# Nanobody substitutions against an Actinoplanes histidine kinase

The nanobody covered a mostly helical surface of a multi-sensor hybrid histidine kinase from Actinoplanes, where a hydrophobic patch lay beside basic and polar side chains. All structures and binding outcomes here were computed, and none was measured in an assay.

Target sequence, possibly a single domain: MPGEEHRRGIRARLDEIGGTEHPGPGRALVARLLRSYVTKTPPGIDRLAELCRAGDVEGVRDQAHALKGSATNLGVTALAVLFAELESAARAGRLPRTDALLSQVRATYEEVAPVCTRLAEELEGPAAP

Starting nanobody: QVQLQESGGGLVQPGGSLRLSCAASGGTISNSFLSWVRQAPGEGREWVSSIEDDGSRTFYADSVKGRFTIARDNVKNTLYLLMDSLKSDDTAVYYCAKHDEDSLDLDDLHWGQGTQVTVSS

Backbone model:
Amino acid sequence: MPGEEHRRGIRARLDEIGGTEHPGPGRALVARLLRSYVTKTPPGIDRLAELCRAGDVEGVRDQAHALKGSATNLGVTALAVLFAELESAARAGRLPRTDALLSQVRATYEEVAPVCTRLAEELEGPAAP
Amino acid sequence: QVQLQESGGGLVQPGGSLRLSCAASGGTISNSFLSWVRQAPGEGREWVSSIEDDGSRTFYADSVKGRFTIARDNVKNTLYLLMDSLKSDDTAVYYCAKHDEDSLDLDDLHWGQGTQVTVSS
């Protein structure tokens, strides 16, 4: 299941950051970052789409790079791969297949977002104040 | 780039109290999620407490809940940790850590220099 694969990637990354037995920066920070990812990624993808439509190759490179960084940092590998393709194409001065890649990005994000939200809820505990 | 400096550590007997401060310079902490993290010799880092940018929510590890209080003063650009009922297990270097609200990078933490707390009879 795609959701289960996304969940495993995110958990593996969180374990790396939190160390072997204890969270490094704390559960509260990690949960906040997961929720921030859900809040900030949709407008980030919208901005990427605008840059693609405008033919702004350098803008696409920079935005794709930023989105790749955020996805990689949280272990969202499926999105990181797609953003890396857009970044790579932009570095080569070309924007081929951007409609198809953006469609994949949006579909993948819709699979990932509920996983991030559920993991944040798990880290916050059964009742947050 | 903001720089963080902890102070207020020292040697204290079990049952005693300390107040740690983390002063920020070269930038503000007013829009930042802030944490205290401690590290005993030869051990990994242990999260202690965190506070939201506006102070509206505070969070504590089970090991310190009820004994420690986190607070912030955004006007003085300072984070505090009030430690009561100290135990030998609280012996560690205490670090403050700052994460900017706009960052999505889990590794984008600004760490202080640390202050030593030693609880010994």
């Amino acid at each position: 299941m795609p959701g289960e694969e996304h969940r495993r990637g995110i958990r593996a990354r969180l374990d790396e950051i939190g160390g072997t037995e204890h969270p490094g920066p704390g559960r509260a920070l990690v949960a906040r970052l997961l929720r921030s990812y859900v809040t900030k990624t949709p407008p980030g993808i919208d901005r990427l789409a605008e840059l693609c439509r405008a033919g702004d190759v350098e803008g696409v490179r920079d935005q794709a790079h930023a989105l790749k960084g955020s996805a990689t940092n949280l272990g969202v590998t499926a999105l990181a791969v797609l953003f890396a393709e857009l970044e790579s194409a932009a570095r080569a001065g070309r924007l081929p297949r951007t409609d198809a890649l953006l469609s994949q990005v949006r579909a993948t994000y819709e699979e990932v977002a509920p996983v991030c939200t559920r993991l944040a809820e798990e880290l916050e505990g059964p009742a947050a104040p | 780039q903001v720089q963080l400096q902890e102070s207020g550590g020292g040697l204290v007997q079990p049952g005693g109290s300390l107040r740690l401060s983390c002063a920020a310079s070269g930038g503000t902490i007013s829009n930042s999620f802030l944490s205290w993290v401690r590290q005993a010799p030869g051990e990994g880092r242990e999260w202690v407490s965190s506070i939201e940018d506006d102070g509206s929510r505070t969070f504590y590890a089970d090991s310190v809940k009820g004994r420690f209080t986190i607070a912030r003063d955004n006007v003085k650009n300072t984070l505090y940790l009030l430690m009561d009922s100290l135990k030998s297990d609280d012996t560690a270097v205490y670090y403050c850590a700052k994460h900017d609200e706009d960052s999505l990078d889990l590794d984008d933490l600004h760490w202080g220099q640390g202050t030593q707390v030693t609880v010994s009879s």

Numbering is sequential along each chain and follows no antibody scheme.

At the start, binder F33, W47, F59, H99, L106 and L109 covered the patch around target I17, P25, A28, L29 and L33. Binder E52 and D102 formed salt bridges with target R32 and K40, respectively, while binder L104 lay against target S36, Y37 and S70.

## Step 1: L106I, D107N

The CDR3 substitutions L106I and D107N were predicted to leave binding about the same. Isoleucine, an isomer of leucine, kept the contacts with target I17 and L33. Binder D107 had no stable partner, and asparagine only grazed target R13. The starting design remained the running best.

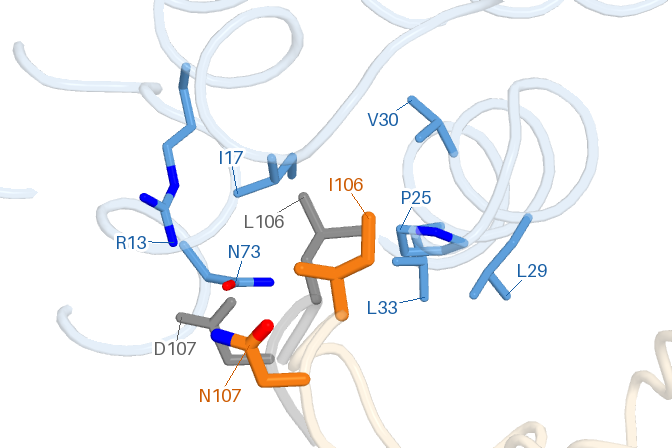
L106I and D107N near target R13, I17 and L33, with old side chains gray, new ones orange and target residues blue. Dashes in these pictures mark polar contacts in a single prediction; the text follows the consensus of the predictions, so the two can differ.

## Step 2: H99L, D105N

Together, H99L and D105N in CDR3 were predicted to boost binding. In a shifted pose, leucine kept histidine's contacts with target L29 and L33 and added target R32. Asparagine rested against target N73, which aspartate had only brushed. A nonpolar side chain plausibly suited the target's leucines better, although neither substitution was tested alone. Both were carried forward.

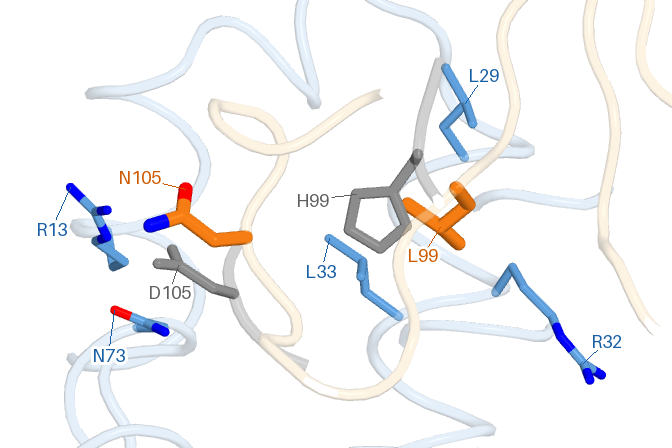
H99L and D105N with target L29, R32, L33 and N73.

## Step 3: F33Y, L106K

F33Y in CDR1 and L106K in CDR3 were predicted to diminish binding sharply, and were dropped. Phenylalanine had covered target A28, L29 and R32, and leucine target I17, P25 and L33. The variant could not be placed reliably, so its contacts were unknown. Burying a hydroxyl or a charge on this largely nonpolar patch may have been costly.

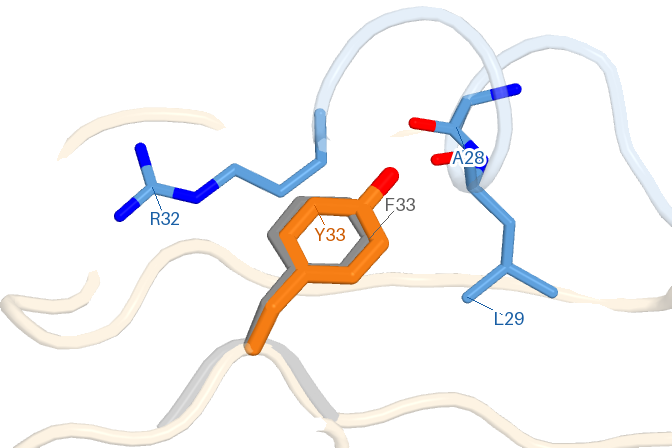
F33Y laid onto the earlier design's pose, beside target A28, L29 and R32.

## Step 4: R57Q, S103M, L104W, L106I

Combining R57Q in CDR2 with S103M, L104W and L106I in CDR3 was predicted to diminish binding greatly. No dependable pose emerged. Glutamine removed the charge that had paired with target E124, and tryptophan may have been too bulky for leucine's place against target L33, S36 and Y37. The running best stood.

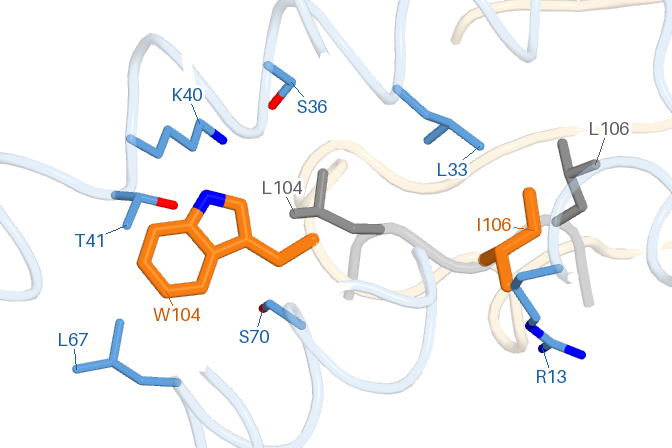
L104W and L106I near target L33, S36, K40 and S70.

## Step 5: D102A, L104D, L106Y, L109Y

With D102A, L104D, L106Y and L109Y in CDR3, predicted binding diminished steeply. The binder's position became uncertain, leaving only the old contacts as clues. Alanine could not keep the salt bridge to target K40, and the leucines that had met target L33 gave way to a charge and a large ring. None was kept.

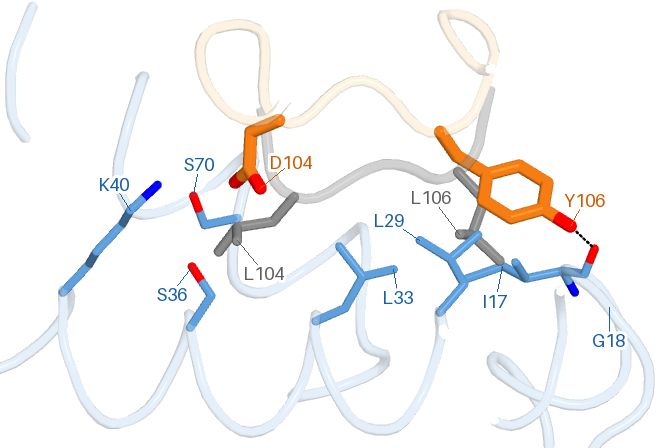
L106Y and L104D among target I17, L29, L33 and S36.

## Step 6: E52D, G55R, S56G, L104T

E52D, G55R and S56G in CDR2, joined by L104T in CDR3, were predicted to boost binding. The shorter D52 retained the salt bridge to target R32. Where glycine had made no lasting contact, R55 paired with target E124 and lay against target R35, despite their like charges. Binder position 56 still had no partner.

Threonine kept leucine's contacts with target S36 and Y37, traded target L33 for K40, and hydrogen-bonded to target S70, which a leucine side chain cannot do. The pose shifted, and binder S50 gained a hydrogen bond to the backbone of target P25. The new polar pairings probably helped, though their shares could not be separated. All four substitutions entered the running best.

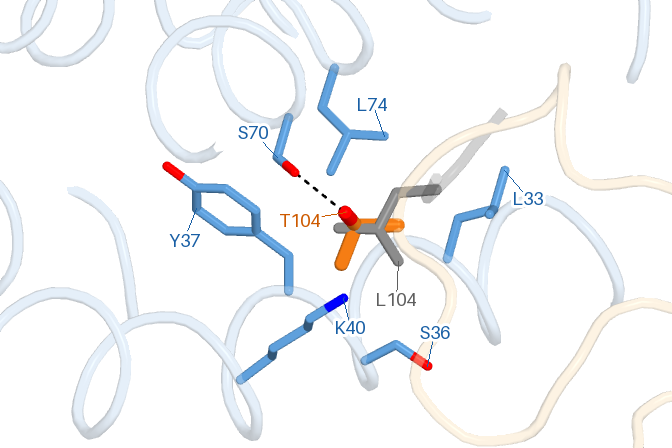
L104T with target S36, Y37, K40 and S70.

## Step 7: S50M, D52Q, R55E, N105T

The set S50M, D52Q, R55E and N105T was predicted to diminish binding severely. It gave no trustworthy pose and was discarded. Methionine lacked serine's hydroxyl for the backbone of target P25, glutamine lacked the charge for target R32, and glutamate put an acid where arginine had paired with target E124. Any of these could have contributed.

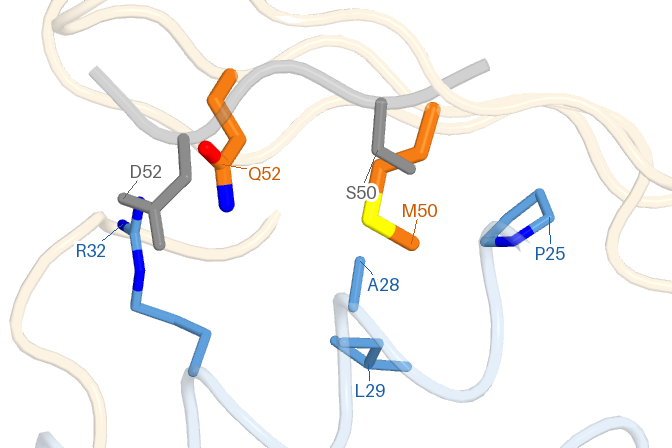
S50M and D52Q beside target P25, A28, L29 and R32.

## Step 8: N31G, D54K, L106I

N31G, D54K and L106I, one in each CDR, boosted predicted binding and were carried forward. Binder position 31 lost a backbone hydrogen bond with target R32, which lysine, like the aspartate before it, only skimmed. Isoleucine stayed on target I17 and L29 but left target L33. These contacts did not explain the gain.

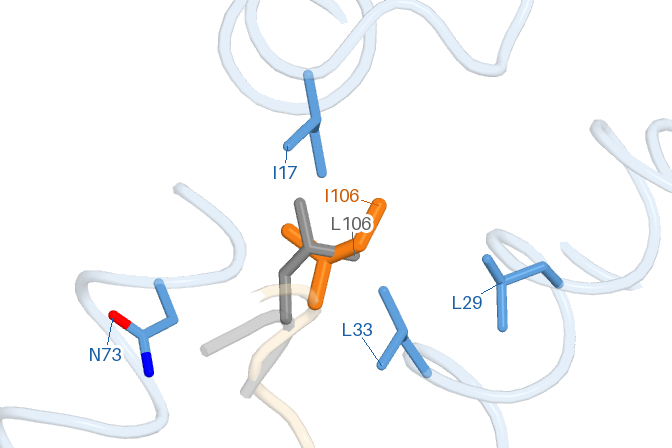
L106I with target I17, L29, L33 and N73.

## Step 9: F33Y, R55Y, S103R, L109F

After F33Y, R55Y, S103R and L109F, binding was predicted to diminish markedly, so the running best was retained. No reliable complex was found. Tyrosine at binder position 55 could not form the salt bridge to target E124, while Y33 and F109 enlarged side chains that had rested on target L29, perhaps crowding it.

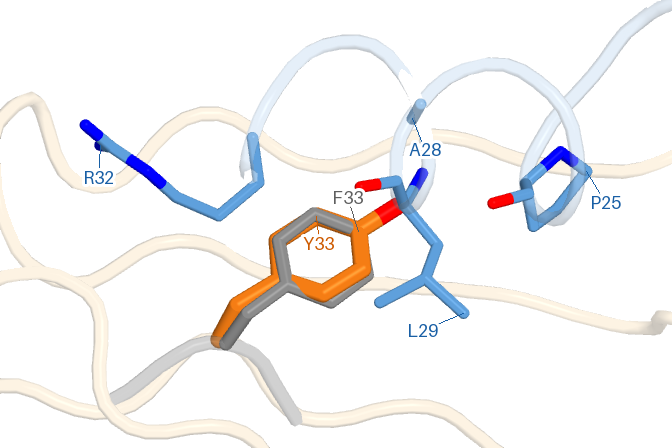
F33Y superimposed on the earlier design's pose, near target P25, A28, L29 and R32.

## Step 10: D102L, S103L, N105T

The CDR3 substitutions D102L, S103L and N105T were predicted to diminish binding heavily, and were set aside. Binder D102 had brushed target S36, T39 and K40, while S103 had shared a backbone hydrogen bond with target S36 and N105 had met target N73. The new pose was unresolved, but leucines may have suited this polar edge poorly.

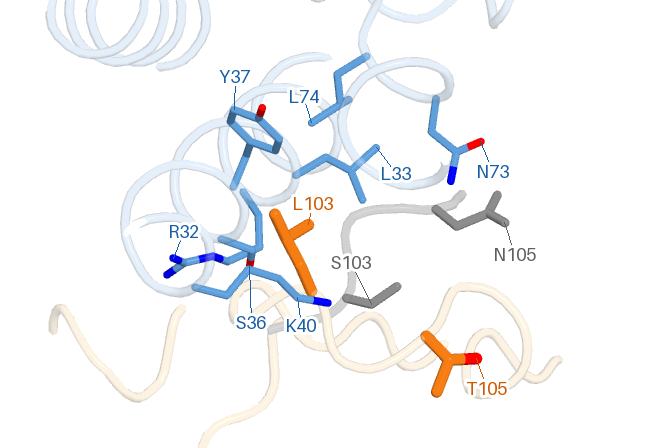
S103L and N105T laid onto the earlier design's pose, by target S36, K40 and N73.

## Step 11: K54A, R55D, E101S

K54A, R55D and E101S were predicted to diminish binding by a wide margin. Neither A54 nor D55 held on to the target, so arginine's contacts with target R35 and E124 vanished, and binder S50 also released target P25. Binder S101 gained backbone hydrogen bonds with target R32 and S36, apparently too little to compensate. The variant was dropped.

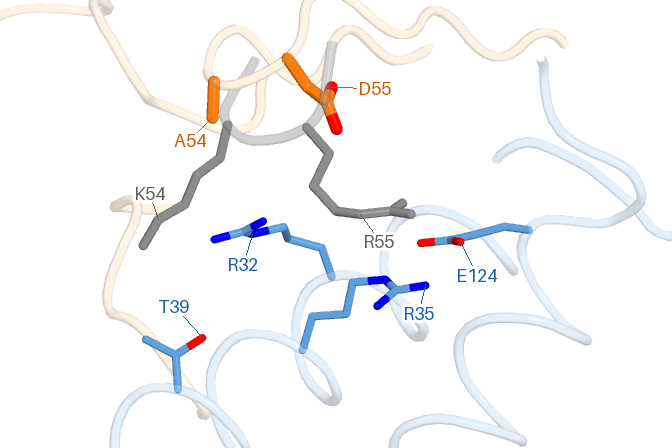
R55D and K54A near target R32, R35 and E124.

## Step 12: S50L, L99M, S103Y

For S50L, L99M and S103Y, the prediction was greatly diminished binding. Leucine reached target L29 but gave up serine's hydrogen bond to target P25. Methionine added target R32, whereas tyrosine lost the backbone bond with target S36. The salt bridge from binder D52 to target R32 also broke. Extra packing seemingly did not replace these polar links, and nothing was kept.

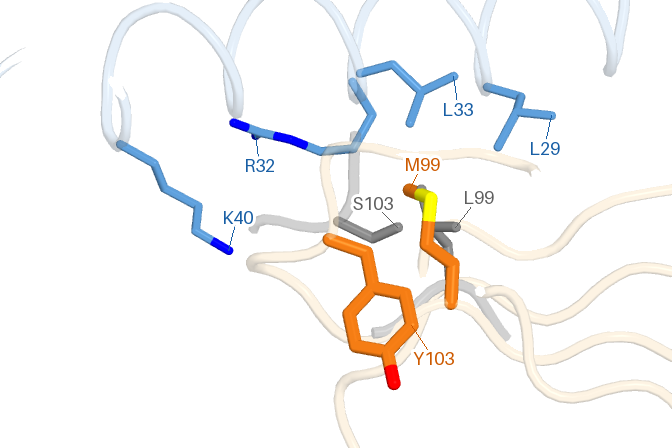
L99M and S103Y with target L29, R32, L33 and K40.

## Step 13: F33L, S50V, S103D, N105D

Introducing F33L, S50V, S103D and N105D was predicted to diminish binding. Leucine lost phenylalanine's contact with target A28, valine touched target P25 without a hydrogen bond, and binder L99 left target L29. The aspartates preserved the contacts with target S36 and N73. A looser fit on the hydrophobic patch may have outweighed hydrogen bonds gained elsewhere. The running best was unchanged.

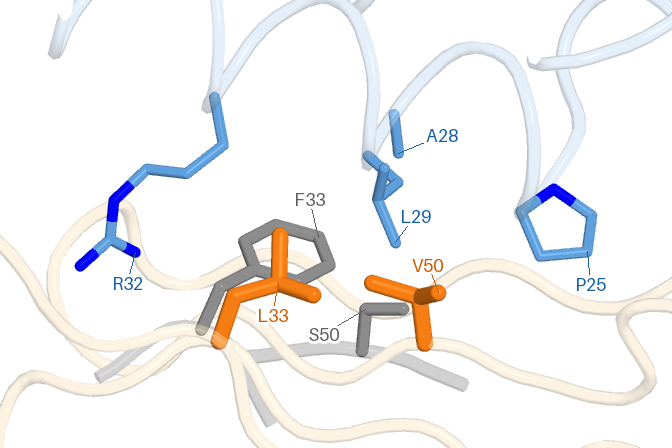
F33L and S50V against target P25, A28, L29 and R32.

## Step 14: D52W, I106V

The pair D52W and I106V was predicted to diminish binding strongly, and was not adopted. Tryptophan spread over target A31, R32 and R35, but aspartate's salt bridge was gone, as was the one between binder R55 and target E124. The ring may have displaced that arginine. The smaller valine reached target I17 but no longer L29.

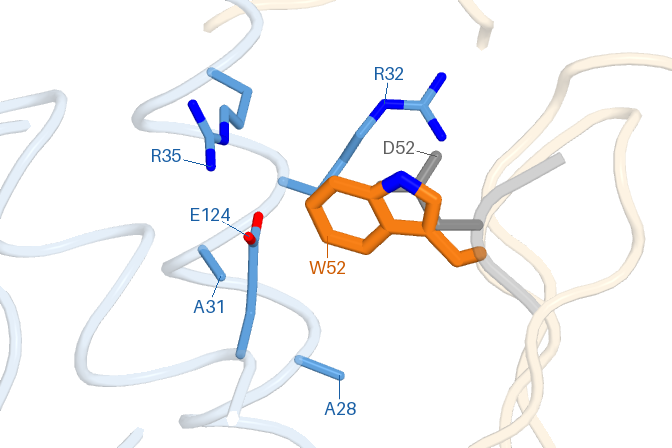
D52W among target A31, R32, R35 and E124.

## Step 15: F33W, D52Q, R55Y, T104H

With F33W, D52Q, R55Y and T104H, binding was predicted to diminish. The nanobody adopted a different pose, with W33 at target I17, G26 and L29, Q52 at target P25, and Y55 unengaged. Histidine met target R32 and S36 without threonine's bond to target S70. Losing the charges at binder positions 52 and 55 may have let the pose change. None was carried forward.

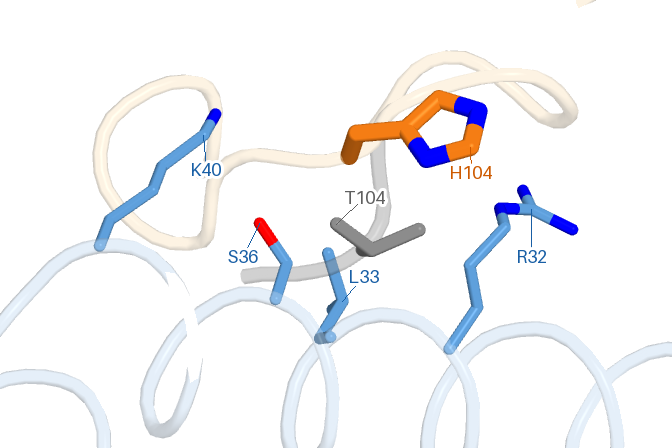
T104H near target R32, L33, S36 and K40, with the old binder laid onto the new pose.

## Step 16: F33Y, K54Q, R55W, S103I

F33Y, K54Q, R55W and S103I diminished predicted binding drastically and were discarded. The placement was too uncertain to assign contacts. As in step 9, the variant added a hydroxyl to the ring that had covered target A28 and L29 and removed a charged partner of target E124, either of which could have mattered.

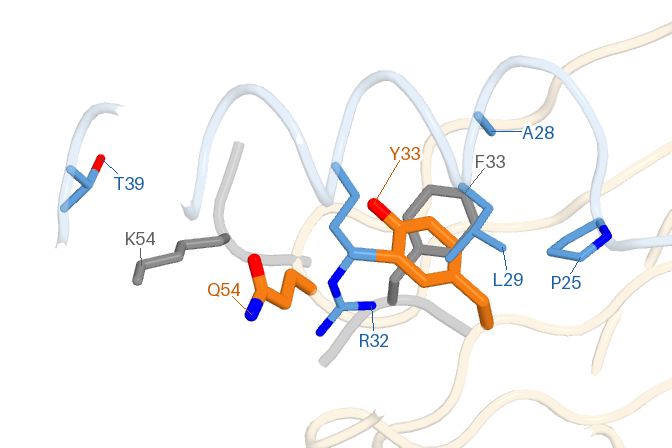
F33Y and K54Q with target A28, L29, R32 and T39.

## Step 17: D52E, R57N

In CDR2, D52E and R57N were predicted to diminish binding sharply. Glutamate kept the charge but lost the salt bridge to target R32. Asparagine retained none of arginine's contacts: the salt bridge to target E124, hydrogen bonds to the backbone of target G125 and P126, and packing against target A127. Since glutamate had paired with R32 in the starting design, the missing arginine or the remodelled loop may have mattered more than side-chain length alone. Neither substitution was kept.

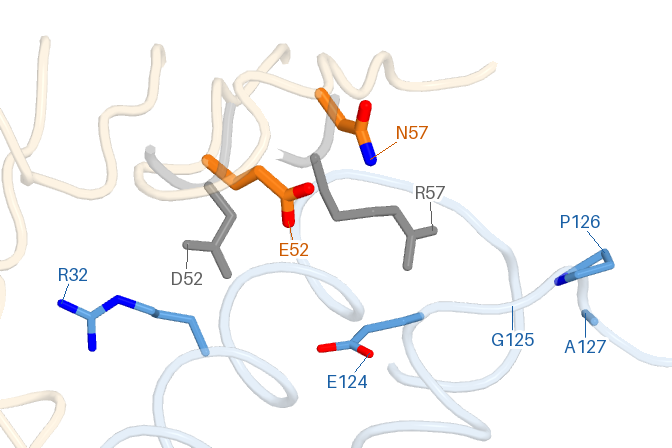
R57N and D52E near target R32, E124, G125, P126 and A127.

## The final design

The best design overall came from step 8 and carried N31G, E52D, D54K, G55R, S56G, H99L, L104T, D105N and L106I. Together these were predicted to boost binding greatly over the start, with moderate confidence in the modelled interface.

Final nanobody: QVQLQESGGGLVQPGGSLRLSCAASGGTISGSFLSWVRQAPGEGREWVSSIDDKRGRTFYADSVKGRFTIARDNVKNTLYLLMDSLKSDDTAVYYCAKLDEDSTNIDDLHWGQGTQVTVSS

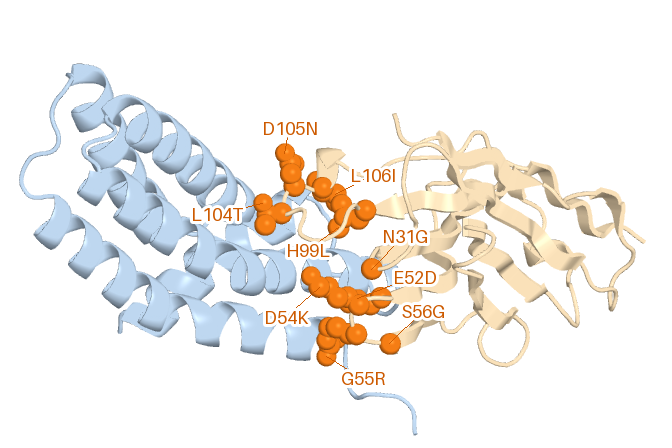
The whole final complex, with the target pale blue, the binder pale orange and side chains that differ from the start as orange spheres.

## What the predictions favored

On the patch formed by target I17, P25, A28, L29 and L33, the predictions favored aromatic binder residues F33, W47 and F59 and aliphatic L99, I106 and L109. Beside it they favored complementary charges, with binder D52 facing target R32 and binder R55 and R57 facing target E124. Small polar side chains completed the interface: binder S50 at target P25, S103 at target S36, T104 at target S70 and N105 at target N73.

The predictions argued against replacing binder F33, removing the charges at binder positions 52, 55 or 57, or placing hydrophobic residues at 50, large ones at 103, bulky or acidic ones at 104, or lysine or tyrosine at 106. Every step changed several residues at once, so these preferences remained inferences from combinations.